Fitting an antibody to a helix-and-loop site on an XRE family regulator

A protein surface that mixes opposite charges with exposed backbone poses an awkward chemical problem. A side chain that attracts one charged residue may repel its neighbor, and backbone hydrogen bonds demand a close, well-aligned approach. Such a site lies on the target here, an XRE family transcriptional regulator from Verrucomicrobiales, and the binder is an antibody Fv. All structures and outcomes described are computed predictions, and none has been measured.

Target sequence: MATRSLSKSFGGVVRAHRTKQNLTQEQVAERAGIHPTYVGMVERGERNCSLDIAAEIATALEVPLSQLVEEAEVSQRKKAIPVNRKGRQL

Starting design: VH: QVQLQESGPGLVKPSETLSLTCTVSGGSLSSYISTWIRQPPGKGLEWIGYITPRRRTHYNPSLKSRVTISVDTSKSQFSLKLSSVTAADTAVYYCATIGYDYVRDGYGMDVWGHGTTVTVSS VL: DIQMTQSPSSVSASVGDRVTITCRASQGIFNILAWYQQKPGKAPKLLIYAASTLQSGVPSRFSGSGSGTDFTLTISSLQPEDFATYYCQQSLVTPYTFGQGTKVEIK

Predicted complex (target, then binder):
Amino acid sequence: MATRSLSKSFGGVVRAHRTKQNLTQEQVAERAGIHPTYVGMVERGERNCSLDIAAEIATALEVPLSQLVEEAEVSQRKKAIPVNRKGRQL
Amino acid sequence: QVQLQESGPGLVKPSETLSLTCTVSGGSLSSYISTWIRQPPGKGLEWIGYITPRRRTHYNPSLKSRVTISVDTSKSQFSLKLSSVTAADTAVYYCATIGYDYVRDGYGMDVWGHGTTVTVSS
Amino acid sequence: DIQMTQSPSSVSASVGDRVTITCRASQGIFNILAWYQQKPGKAPKLLIYAASTLQSGVPSRFSGSGSGTDFTLTISSLQPEDFATYYCQQSLVTPYTFGQGTKVEIK
């Protein structure tokens, strides 16, 4: 099976926690001490963030980084796309 | 038009607390990220930290345990306290603002105070 | 922390020369970089933000380019008032960090 990239799954998890807390991307950025553009790119999976940036985002969301990563890996499995025997995405 | 002016003692004894105030005129503190920067004699610029309109603070890790930045909106002022100073803290100290109410790619410090020299000496 | 490295440390140039200053970030910072000019005894002045956007009131002979890790400030035709020290600065993540400065001197 081909899996969704971990970066996209992580971004989706970050967005889900942020929206559940009624926070804007700017508010998360402010808490994390990073530029708002970076938060948006992480959420959309447009940027592989460093572990240090991921940790700052986790702190800003008040969620352990380990939990965000676990949720991202679980989400990655649930959204796995079937592939044929040659590894091609169907 | 926003203008900034630093004020405070120019001479501070070792182990004491450096305390500076930045007075903001021509604008509201709610529109800006309020920033402190310093420059030792003949050296480059060092970011100290900032405080946001929502009172979130971020400090340079090299100074973090010694730095406090705070805001007094009634006086249109923000301040810096740097505790336990040594000769290494001798510098020109600048306050500066980053526009908060504009969406910008890449934050720039667009308004600066004139700077105030602080000397740490016995 | 993101380290910013400028080169050269100094430039001797004549009025009318093209001057190029480079800045390298230790990590990708997109275009979230500013350039400042500082004259002796004065506060820094913002020239460029977002890597290439000229601050209001800055002469068009100044330009910035680059993204990611490599950035350039160019003065297309150096003027007498441009002799100063120039700093780059990233604002992607705190702590904000400056390059060590490039001094542009009259030859």

Antibody residues are marked HC for the heavy chain or LC for the light chain, and unmarked residues belong to the target. Numbering is sequential along each chain and follows no antibody scheme.

In the starting model, the second HC binding loop faces target Glu30 and Arg31 near the end of a helix, while the third LC loop hydrogen-bonds to the backbone of Gly33 and His35. Each trial mutates the baseline, meaning the best design so far, and is compared with it.

Trial 1 combines HC R54S with LC F30D. HC Arg54 forms a salt bridge with Glu30, and LC Phe30 rests against Tyr38, Met41 and Arg47. Computed binding goes down, and the baseline stays. The variant cannot be placed reliably on the target, so the cost of giving up an ion pair and an aromatic contact together is only an inferred explanation.

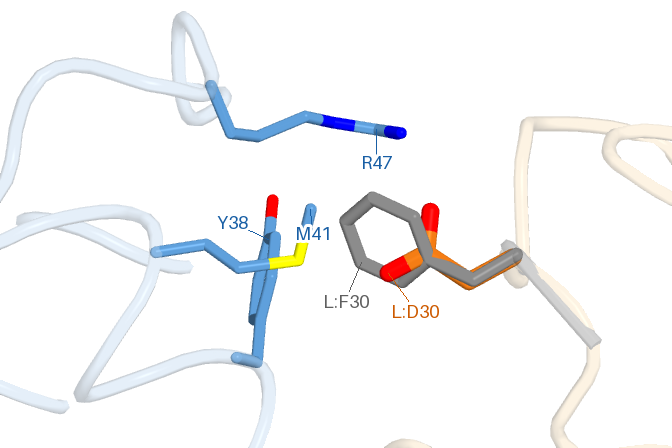
LC F30D is overlaid on the earlier pose, with the old side chain gray, the new one orange, and target Tyr38, Met41 and Arg47 blue. Each close-up shows one of several predicted models, with close polar atoms joined by dashes; only those that persist from model to model count as bonds in the text.

Trial 2 makes HC Y50R/Y100I/Y107T and LC S91D. HC Tyr107 lies against His35. The other contacts are faint: HC Tyr50 with Gly33, HC Tyr100 with Glu26 and Glu30, and LC Ser91 with His35. The variant is predicted to bind much worse and is dropped. No dependable binding geometry emerges, perhaps because the three lost rings help shape the binding surface.

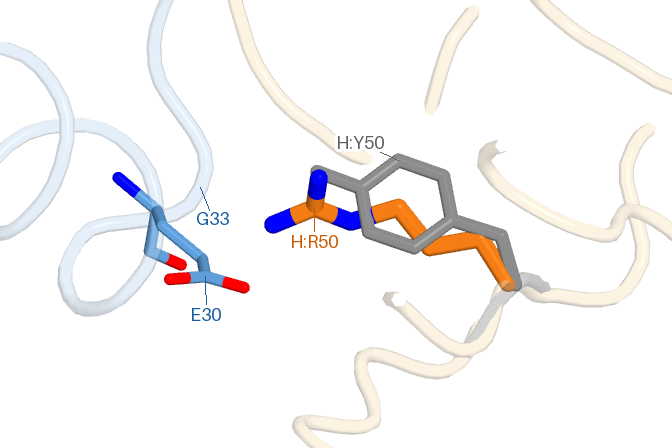
HC Y50R is superimposed on the earlier pose beside target Glu30 and Gly33.

Trial 3 tests HC T52Y/Y100D/Y107L with LC L92M. HC Thr52 hydrogen-bonds to Glu30, HC Tyr100 grazes Glu26 and Glu30, and HC Tyr107 meets His35. LC Leu92 touches Tyr38 and shares a backbone hydrogen bond with His35. The set is computed to be strongly unfavorable and is discarded. Its placement is uncertain, although an aspartate near two glutamates could plausibly be repelled.

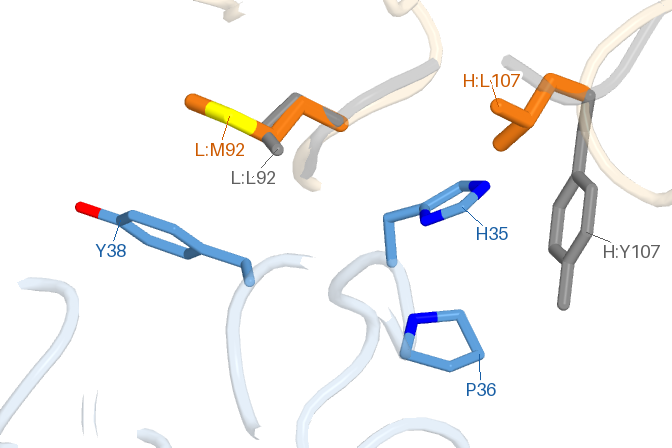
LC L92M and HC Y107L are laid onto the earlier pose near target His35, Pro36 and Tyr38.

Trial 4 introduces HC R56Y/M109I and LC I32A/V93M. HC Arg56 touches Glu30 and the like-charged Arg31, while HC Met109 has no stable target contact. LC Ile32 meets His35, and LC Val93 meets Ile34 and Ile53. The combination is predicted to be about neutral, so the baseline is unchanged. HC Tyr56 hydrogen-bonds to Arg31, HC Asp105 gains bonds to His35 and Thr37, and LC Met93 keeps both isoleucine contacts. LC Ala32 hardly reaches His35, so gains and losses may cancel.

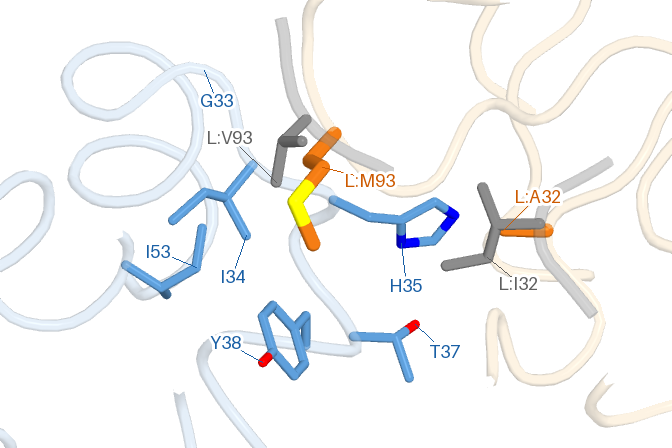
LC I32A/V93M is shown with target Gly33, Ile34, His35, Thr37, Tyr38 and Ile53.

Trial 5 pairs HC R54K/H58Y with LC V93I/T94K. HC Arg54 holds the Glu30 salt bridge, and LC Val93 touches Ile34 and Ile53. HC His58 hydrogen-bonds to the backbone of Glu30 and Arg31, and LC Thr94 to that of Gly33. Computed binding falls sharply, and nothing is kept. The complex is poorly defined; larger side chains may not fit so near the target backbone.

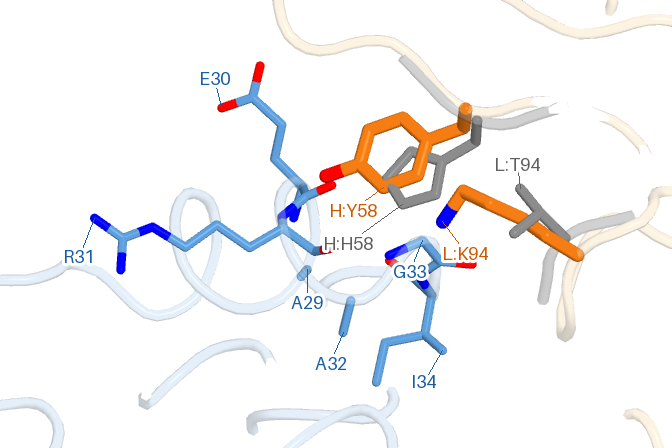
HC H58Y and LC T94K are overlaid on the earlier pose along target Ala29 through Ile34.

Trial 6 makes HC T52S/R56Y/G108K and LC F30D. HC Thr52 bonds to Glu30, HC Arg56 sits beside Arg31, HC Gly108 has no lasting contact, and LC Phe30 covers Tyr38, Met41 and Arg47. This variant is predicted to bind better and becomes the baseline. HC Ser52 keeps the Glu30 bond, HC Tyr56 bonds to Arg31, and LC Asp30 only skims the target. Replacing charge repulsion with a hydrogen bond is a likely benefit, but HC R56Y also appears in the neutral trial 4 and cannot take sole credit.

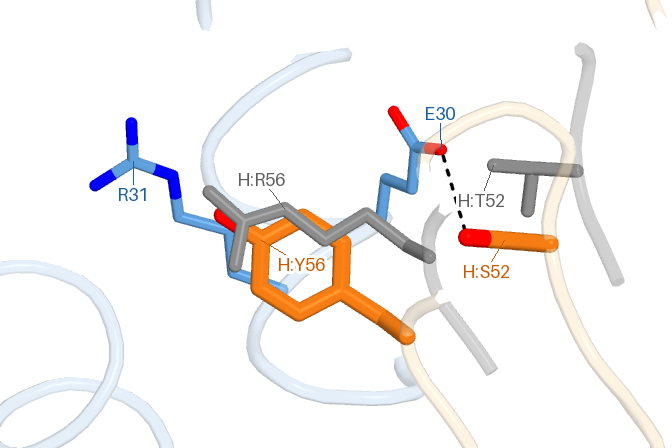
HC T52S/R56Y appears beside target Glu30 and Arg31.

Trial 7 combines HC G106F and LC T94D. HC Gly106 brushes His35, while LC Thr94 bonds to the Gly33 backbone through both its own backbone and its hydroxyl. The pair is predicted to be harmful and is set aside. HC Phe106 gains contact with His35 and Thr37, but LC Asp94 loses the side-chain bond, and HC His58 loses its bond to Arg31. The added packing apparently fails to repay the lost grip on the backbone.

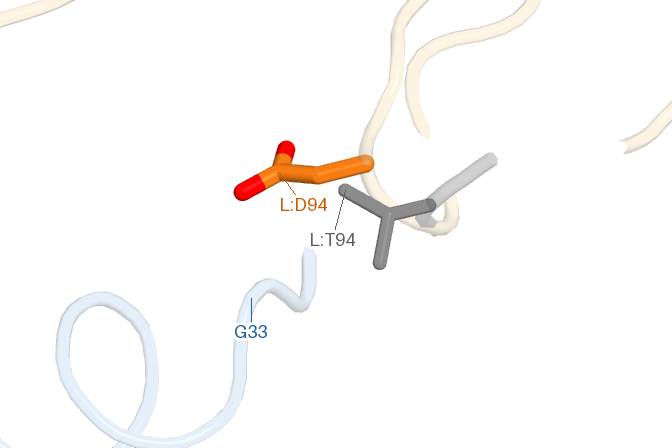
LC T94D is shown next to target Gly33.

Trial 8 tests HC R54S/V103S. HC Arg54 engages Glu30 through packing, a salt bridge and a backbone hydrogen bond, whereas HC Val103 has no regular partner. Computed binding goes up, and both mutations are carried forward. HC Ser54 and HC Tyr100 now hydrogen-bond to Glu30, and LC Asp30 forms a salt bridge with Arg47. Hydroxyl groups seem able to replace a charged partner for Glu30. Both mutations of trial 1 are now in the baseline, suggesting that their effect depends on the surrounding sequence.

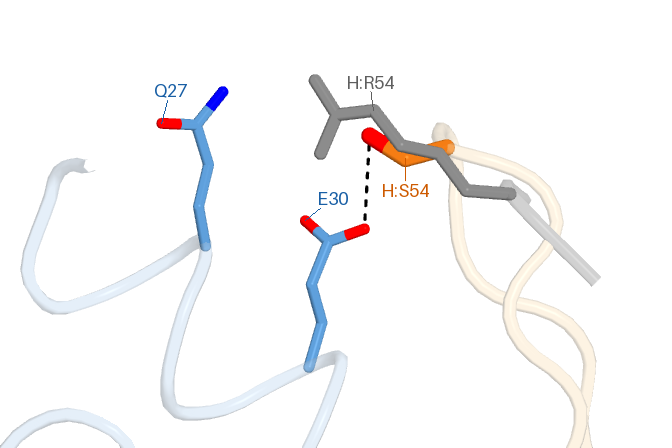
HC R54S is drawn with target Gln27 and Glu30.

Trial 9 introduces HC S52R/S54Y/Y56F/Y100L. HC Tyr56 hydrogen-bonds to Arg31, and the other three residues all bond to Glu30. The set is predicted to be highly deleterious and is rejected. No trustworthy arrangement is found, possibly because four polar contacts are disturbed while two small residues become bulky.

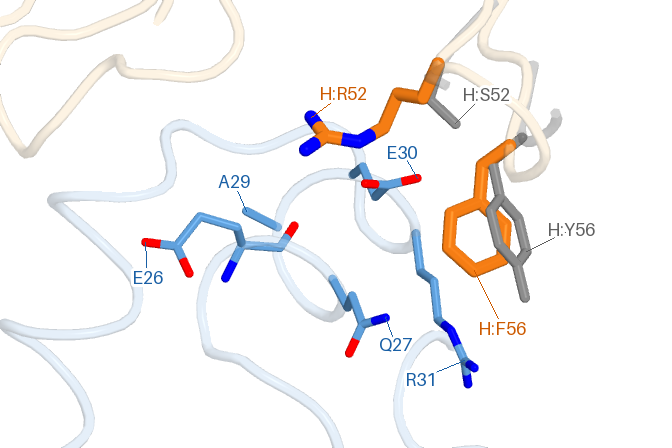
HC S52R/Y56F is laid onto the earlier pose near target Glu26, Gln27, Ala29, Glu30 and Arg31.

Trial 10 makes HC Y50D/Y56V. HC Tyr50 lightly touches Glu30 and Gly33, and HC Tyr56 both leans on and bonds to Arg31. The variant is predicted to bind far worse, leaving the baseline in place. Its contacts cannot be read with confidence, but valine has no hydroxyl to offer Arg31, and aspartate may repel Glu30.

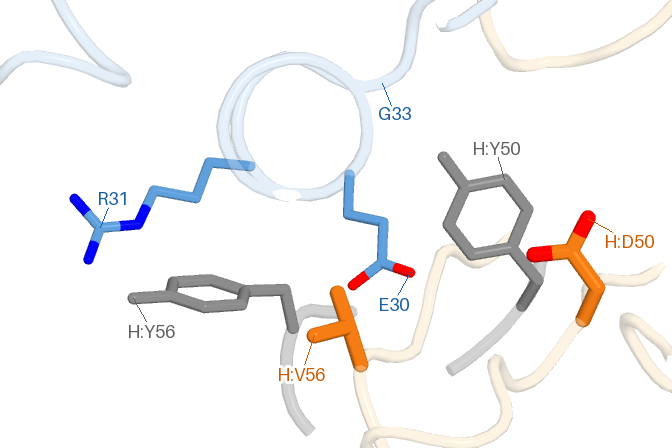
HC Y50D/Y56V is shown with target Glu30, Arg31 and Gly33.

Trial 11 joins HC S52D/Y100S to LC V93A/T94L. Both original HC residues bond to Glu30, LC Val93 grazes Gly33 and Ile34, and LC Thr94 pairs with the Gly33 backbone. Computed binding drops steeply, and the mutations are discarded. The model settles on no clear geometry. An acid beside Glu30 is again a suspect, as is crowding at Gly33.

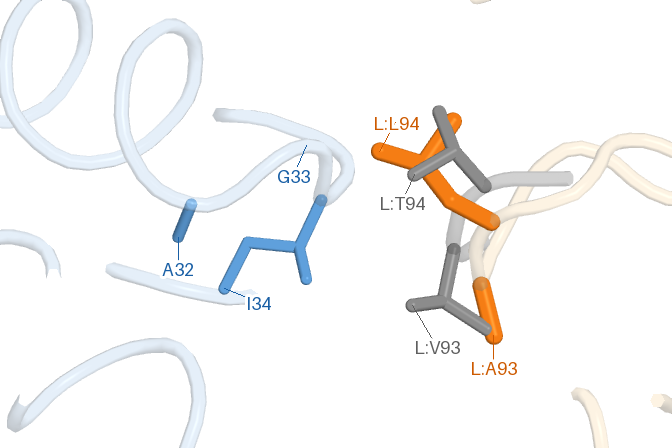
LC V93A/T94L is superimposed on the earlier pose by target Ala32, Gly33 and Ile34.

Trial 12 is the single mutation HC D105V, at an aspartate with no persistent target contact in this baseline. It is predicted to be beneficial and is adopted. HC Val105 only brushes His35 and Thr37, but contacts shift elsewhere. HC Tyr50 bonds to the Glu30 backbone, HC Pro53 meets Glu30, and HC Tyr56 moves its hydrogen bond from Arg31 to Glu62, while HC Ser52 and HC His58 lose bonds to Glu30. The gain belongs to this mutation, though it may act indirectly, through loop shape or removal of an unpaired charge.

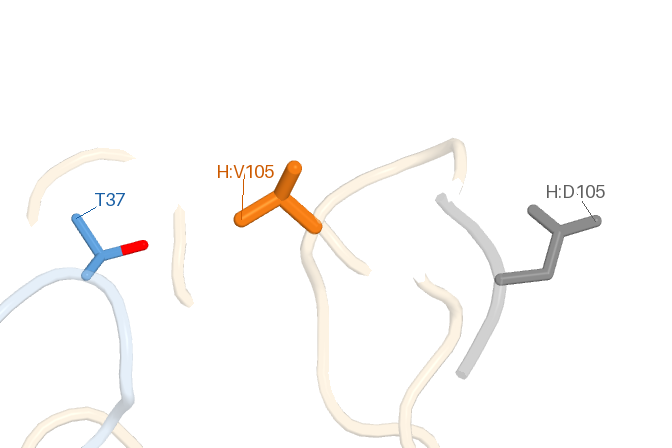
HC D105V appears near target Thr37, with the old binder laid onto the new pose.

Trial 13 tests HC I33T/G99V. HC Ile33 just reaches Glu30, and HC Gly99 has no stable contact. The pair is computed to be unfavorable and is not kept. Neither new residue holds the target, and the three contacts gained elsewhere in trial 12 give way to others at Glu30. The mutations may be shifting neighboring loops.

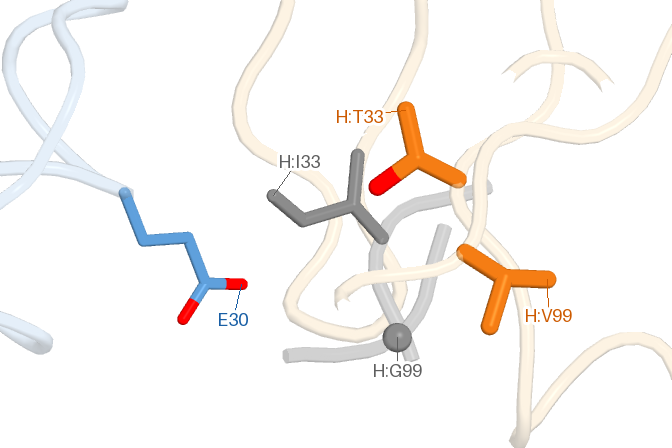
HC I33T/G99V is drawn with target Glu30.

Trial 14 combines HC Y56H with LC G28A/D30F/I32L. HC Tyr56 touches Arg31 and bonds to Glu62, the LC Gly28 backbone bonds to Arg47, LC Asp30 meets Met41, and LC Ile32 meets His35. Computed binding goes down, so the baseline stands. Packing largely survives, and LC Phe30 adds contact with Arg47. The hydrogen bonds to Glu62 and Arg47 disappear, however, which may account for the decline.

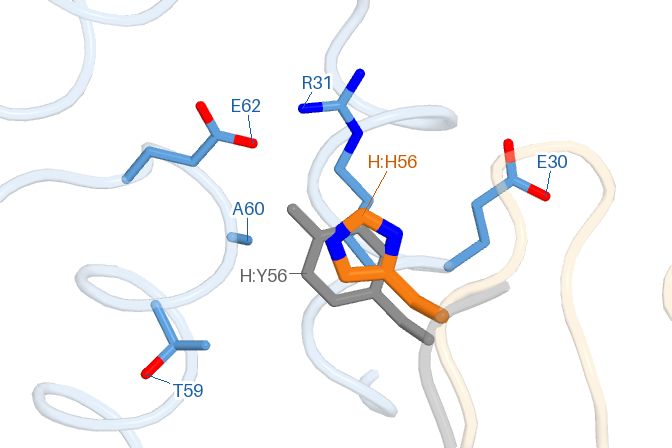
HC Y56H is shown among target Glu30, Arg31, Thr59, Ala60 and Glu62.

Trial 15 makes HC S54L/Y107N. HC Ser54 bonds to Glu30, and HC Tyr107 lies against His35 and Pro36. These mutations are predicted to be very harmful and are dropped. HC Leu54 touches Gln27 and Glu30 without a hydrogen bond, HC Asn107 loses hold of the target, and the Glu62 bond is gone. Losing the ring is a plausible cause, consistent with trials 2 and 3, though no trial isolates it.

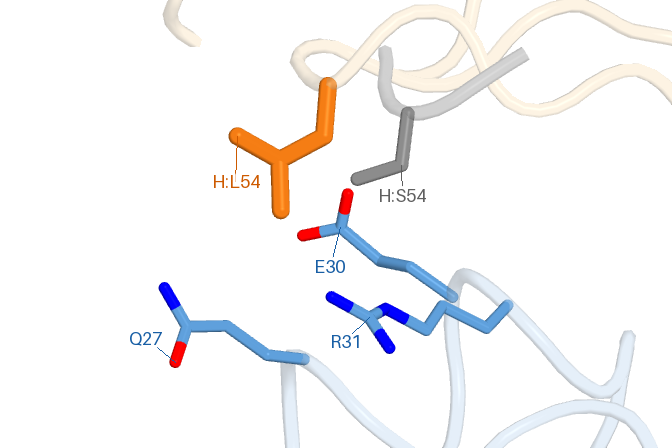
HC S54L appears beside target Gln27, Glu30 and Arg31.

Trial 16 introduces HC S31G/V105G. HC Ser31 has no regular partner, and HC Val105 skims His35 and Thr37. The variant is predicted to bind much worse and is rejected. Neither glycine makes a lasting contact, and the three contacts gained elsewhere in trial 12 vanish again. The faint direct contacts do not explain so large a loss; glycine may leave the loops too flexible.

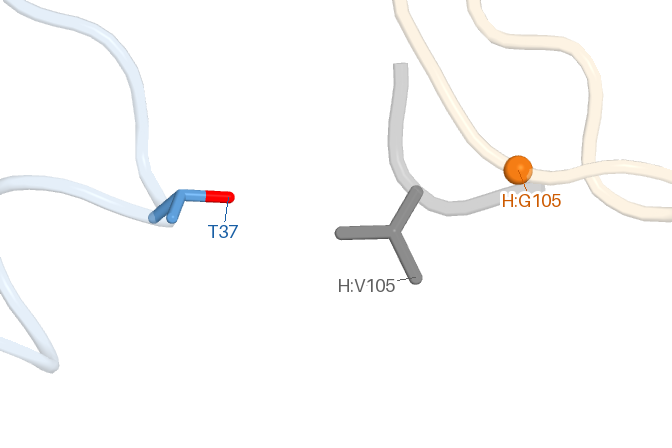
HC V105G is shown near target Thr37.

Trial 17 tests HC Y102R/G106A. HC Tyr102 rests against Glu26, and HC Gly106 grazes His35. The pair is predicted to be helpful and enters the baseline. HC Arg102 forms a salt bridge with Glu26, while HC Ala106 still only brushes His35. The new ion pair is the likelier cause, although alanine may also stiffen the loop. The gain comes despite loss of the HC Ser54 bond to Glu30.

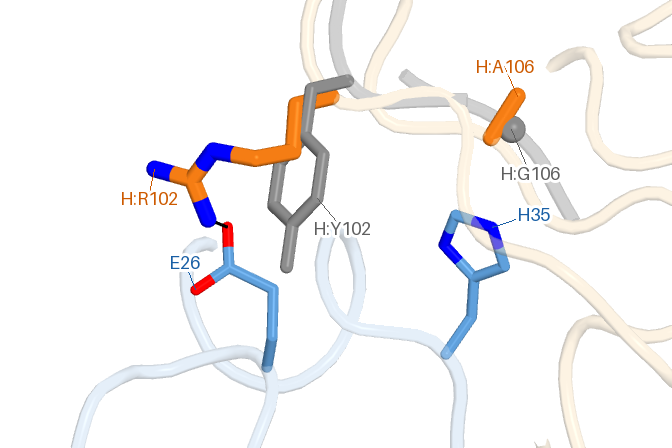
HC Y102R/G106A is drawn with target Glu26 and His35.

Trial 18 makes HC P53Y/H58N. HC Pro53 touches Glu30, while HC His58 lies over Ala32 and Gly33 and bonds to the backbone of Arg31 and Gly33. Computed binding goes far down, and the baseline is retained. The antibody adopts a different pose, with HC Tyr53 against Glu26 and HC Asn58 scarcely reaching Glu30. One or both original residues probably help set its orientation.

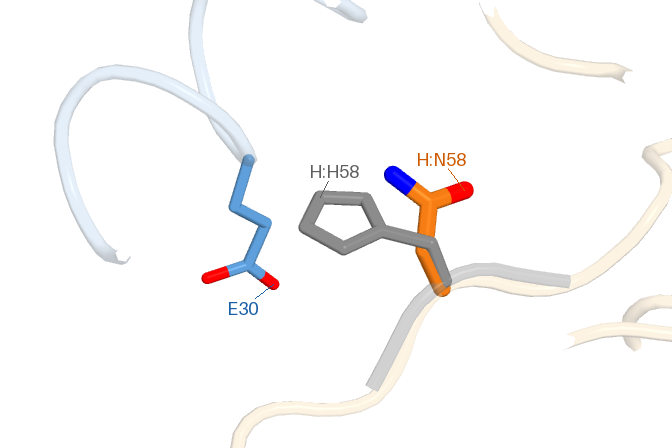
HC H58N appears near target Glu30, with the old binder laid onto the new pose.

The best design is therefore that of trial 17, which is predicted to bind far better than the start. It carries HC T52S/R54S/R56Y/Y102R/V103S/D105V/G106A/G108K and LC F30D.

Final design: VH: QVQLQESGPGLVKPSETLSLTCTVSGGSLSSYISTWIRQPPGKGLEWIGYISPSRYTHYNPSLKSRVTISVDTSKSQFSLKLSSVTAADTAVYYCATIGYDRSRVAYKMDVWGHGTTVTVSS VL: DIQMTQSPSSVSASVGDRVTITCRASQGIDNILAWYQQKPGKAPKLLIYAASTLQSGVPSRFSGSGSGTDFTLTISSLQPEDFATYYCQQSLVTPYTFGQGTKVEIK

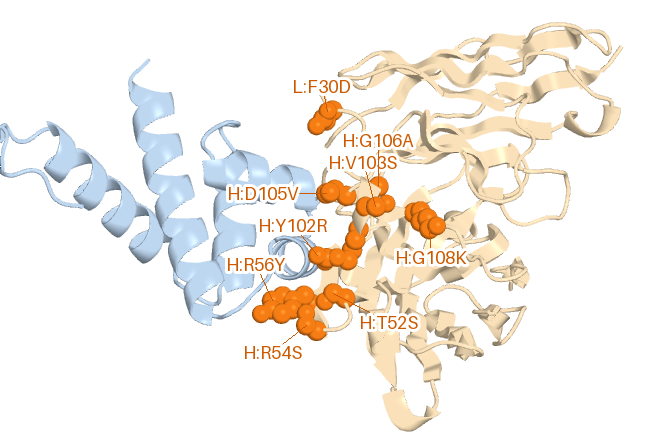
The whole final complex shows the target in pale blue, the binder in pale orange, and side chains that differ from the start as orange spheres.

The predictions favor a binder that grips this target's exposed backbone from Glu30 to His35, using HC Tyr50, HC His58, LC Leu92 and LC Thr94. Around those hydrogen bonds they favor aromatic and aliphatic packing: HC Tyr100 and HC Tyr107 against Pro36, HC Tyr107 and LC Ile32 against His35, and LC Val93 against Ile34 and Ile53.

For the charged residues, the favored partners are arginine at HC 102 for Glu26, tyrosine at HC 56 for Arg31 and Glu62, small neutral residues at HC 52 to 54 near Glu30, and the backbone of LC Gly28 for Arg47. Valine is preferred to aspartate at HC 105, the only change tested alone. The combined mutations suggest avoiding acids or bulky replacements near Glu30, loss of the interface tyrosines, extra glycines in the HC loops, and substitutions at HC His58 or LC Thr94.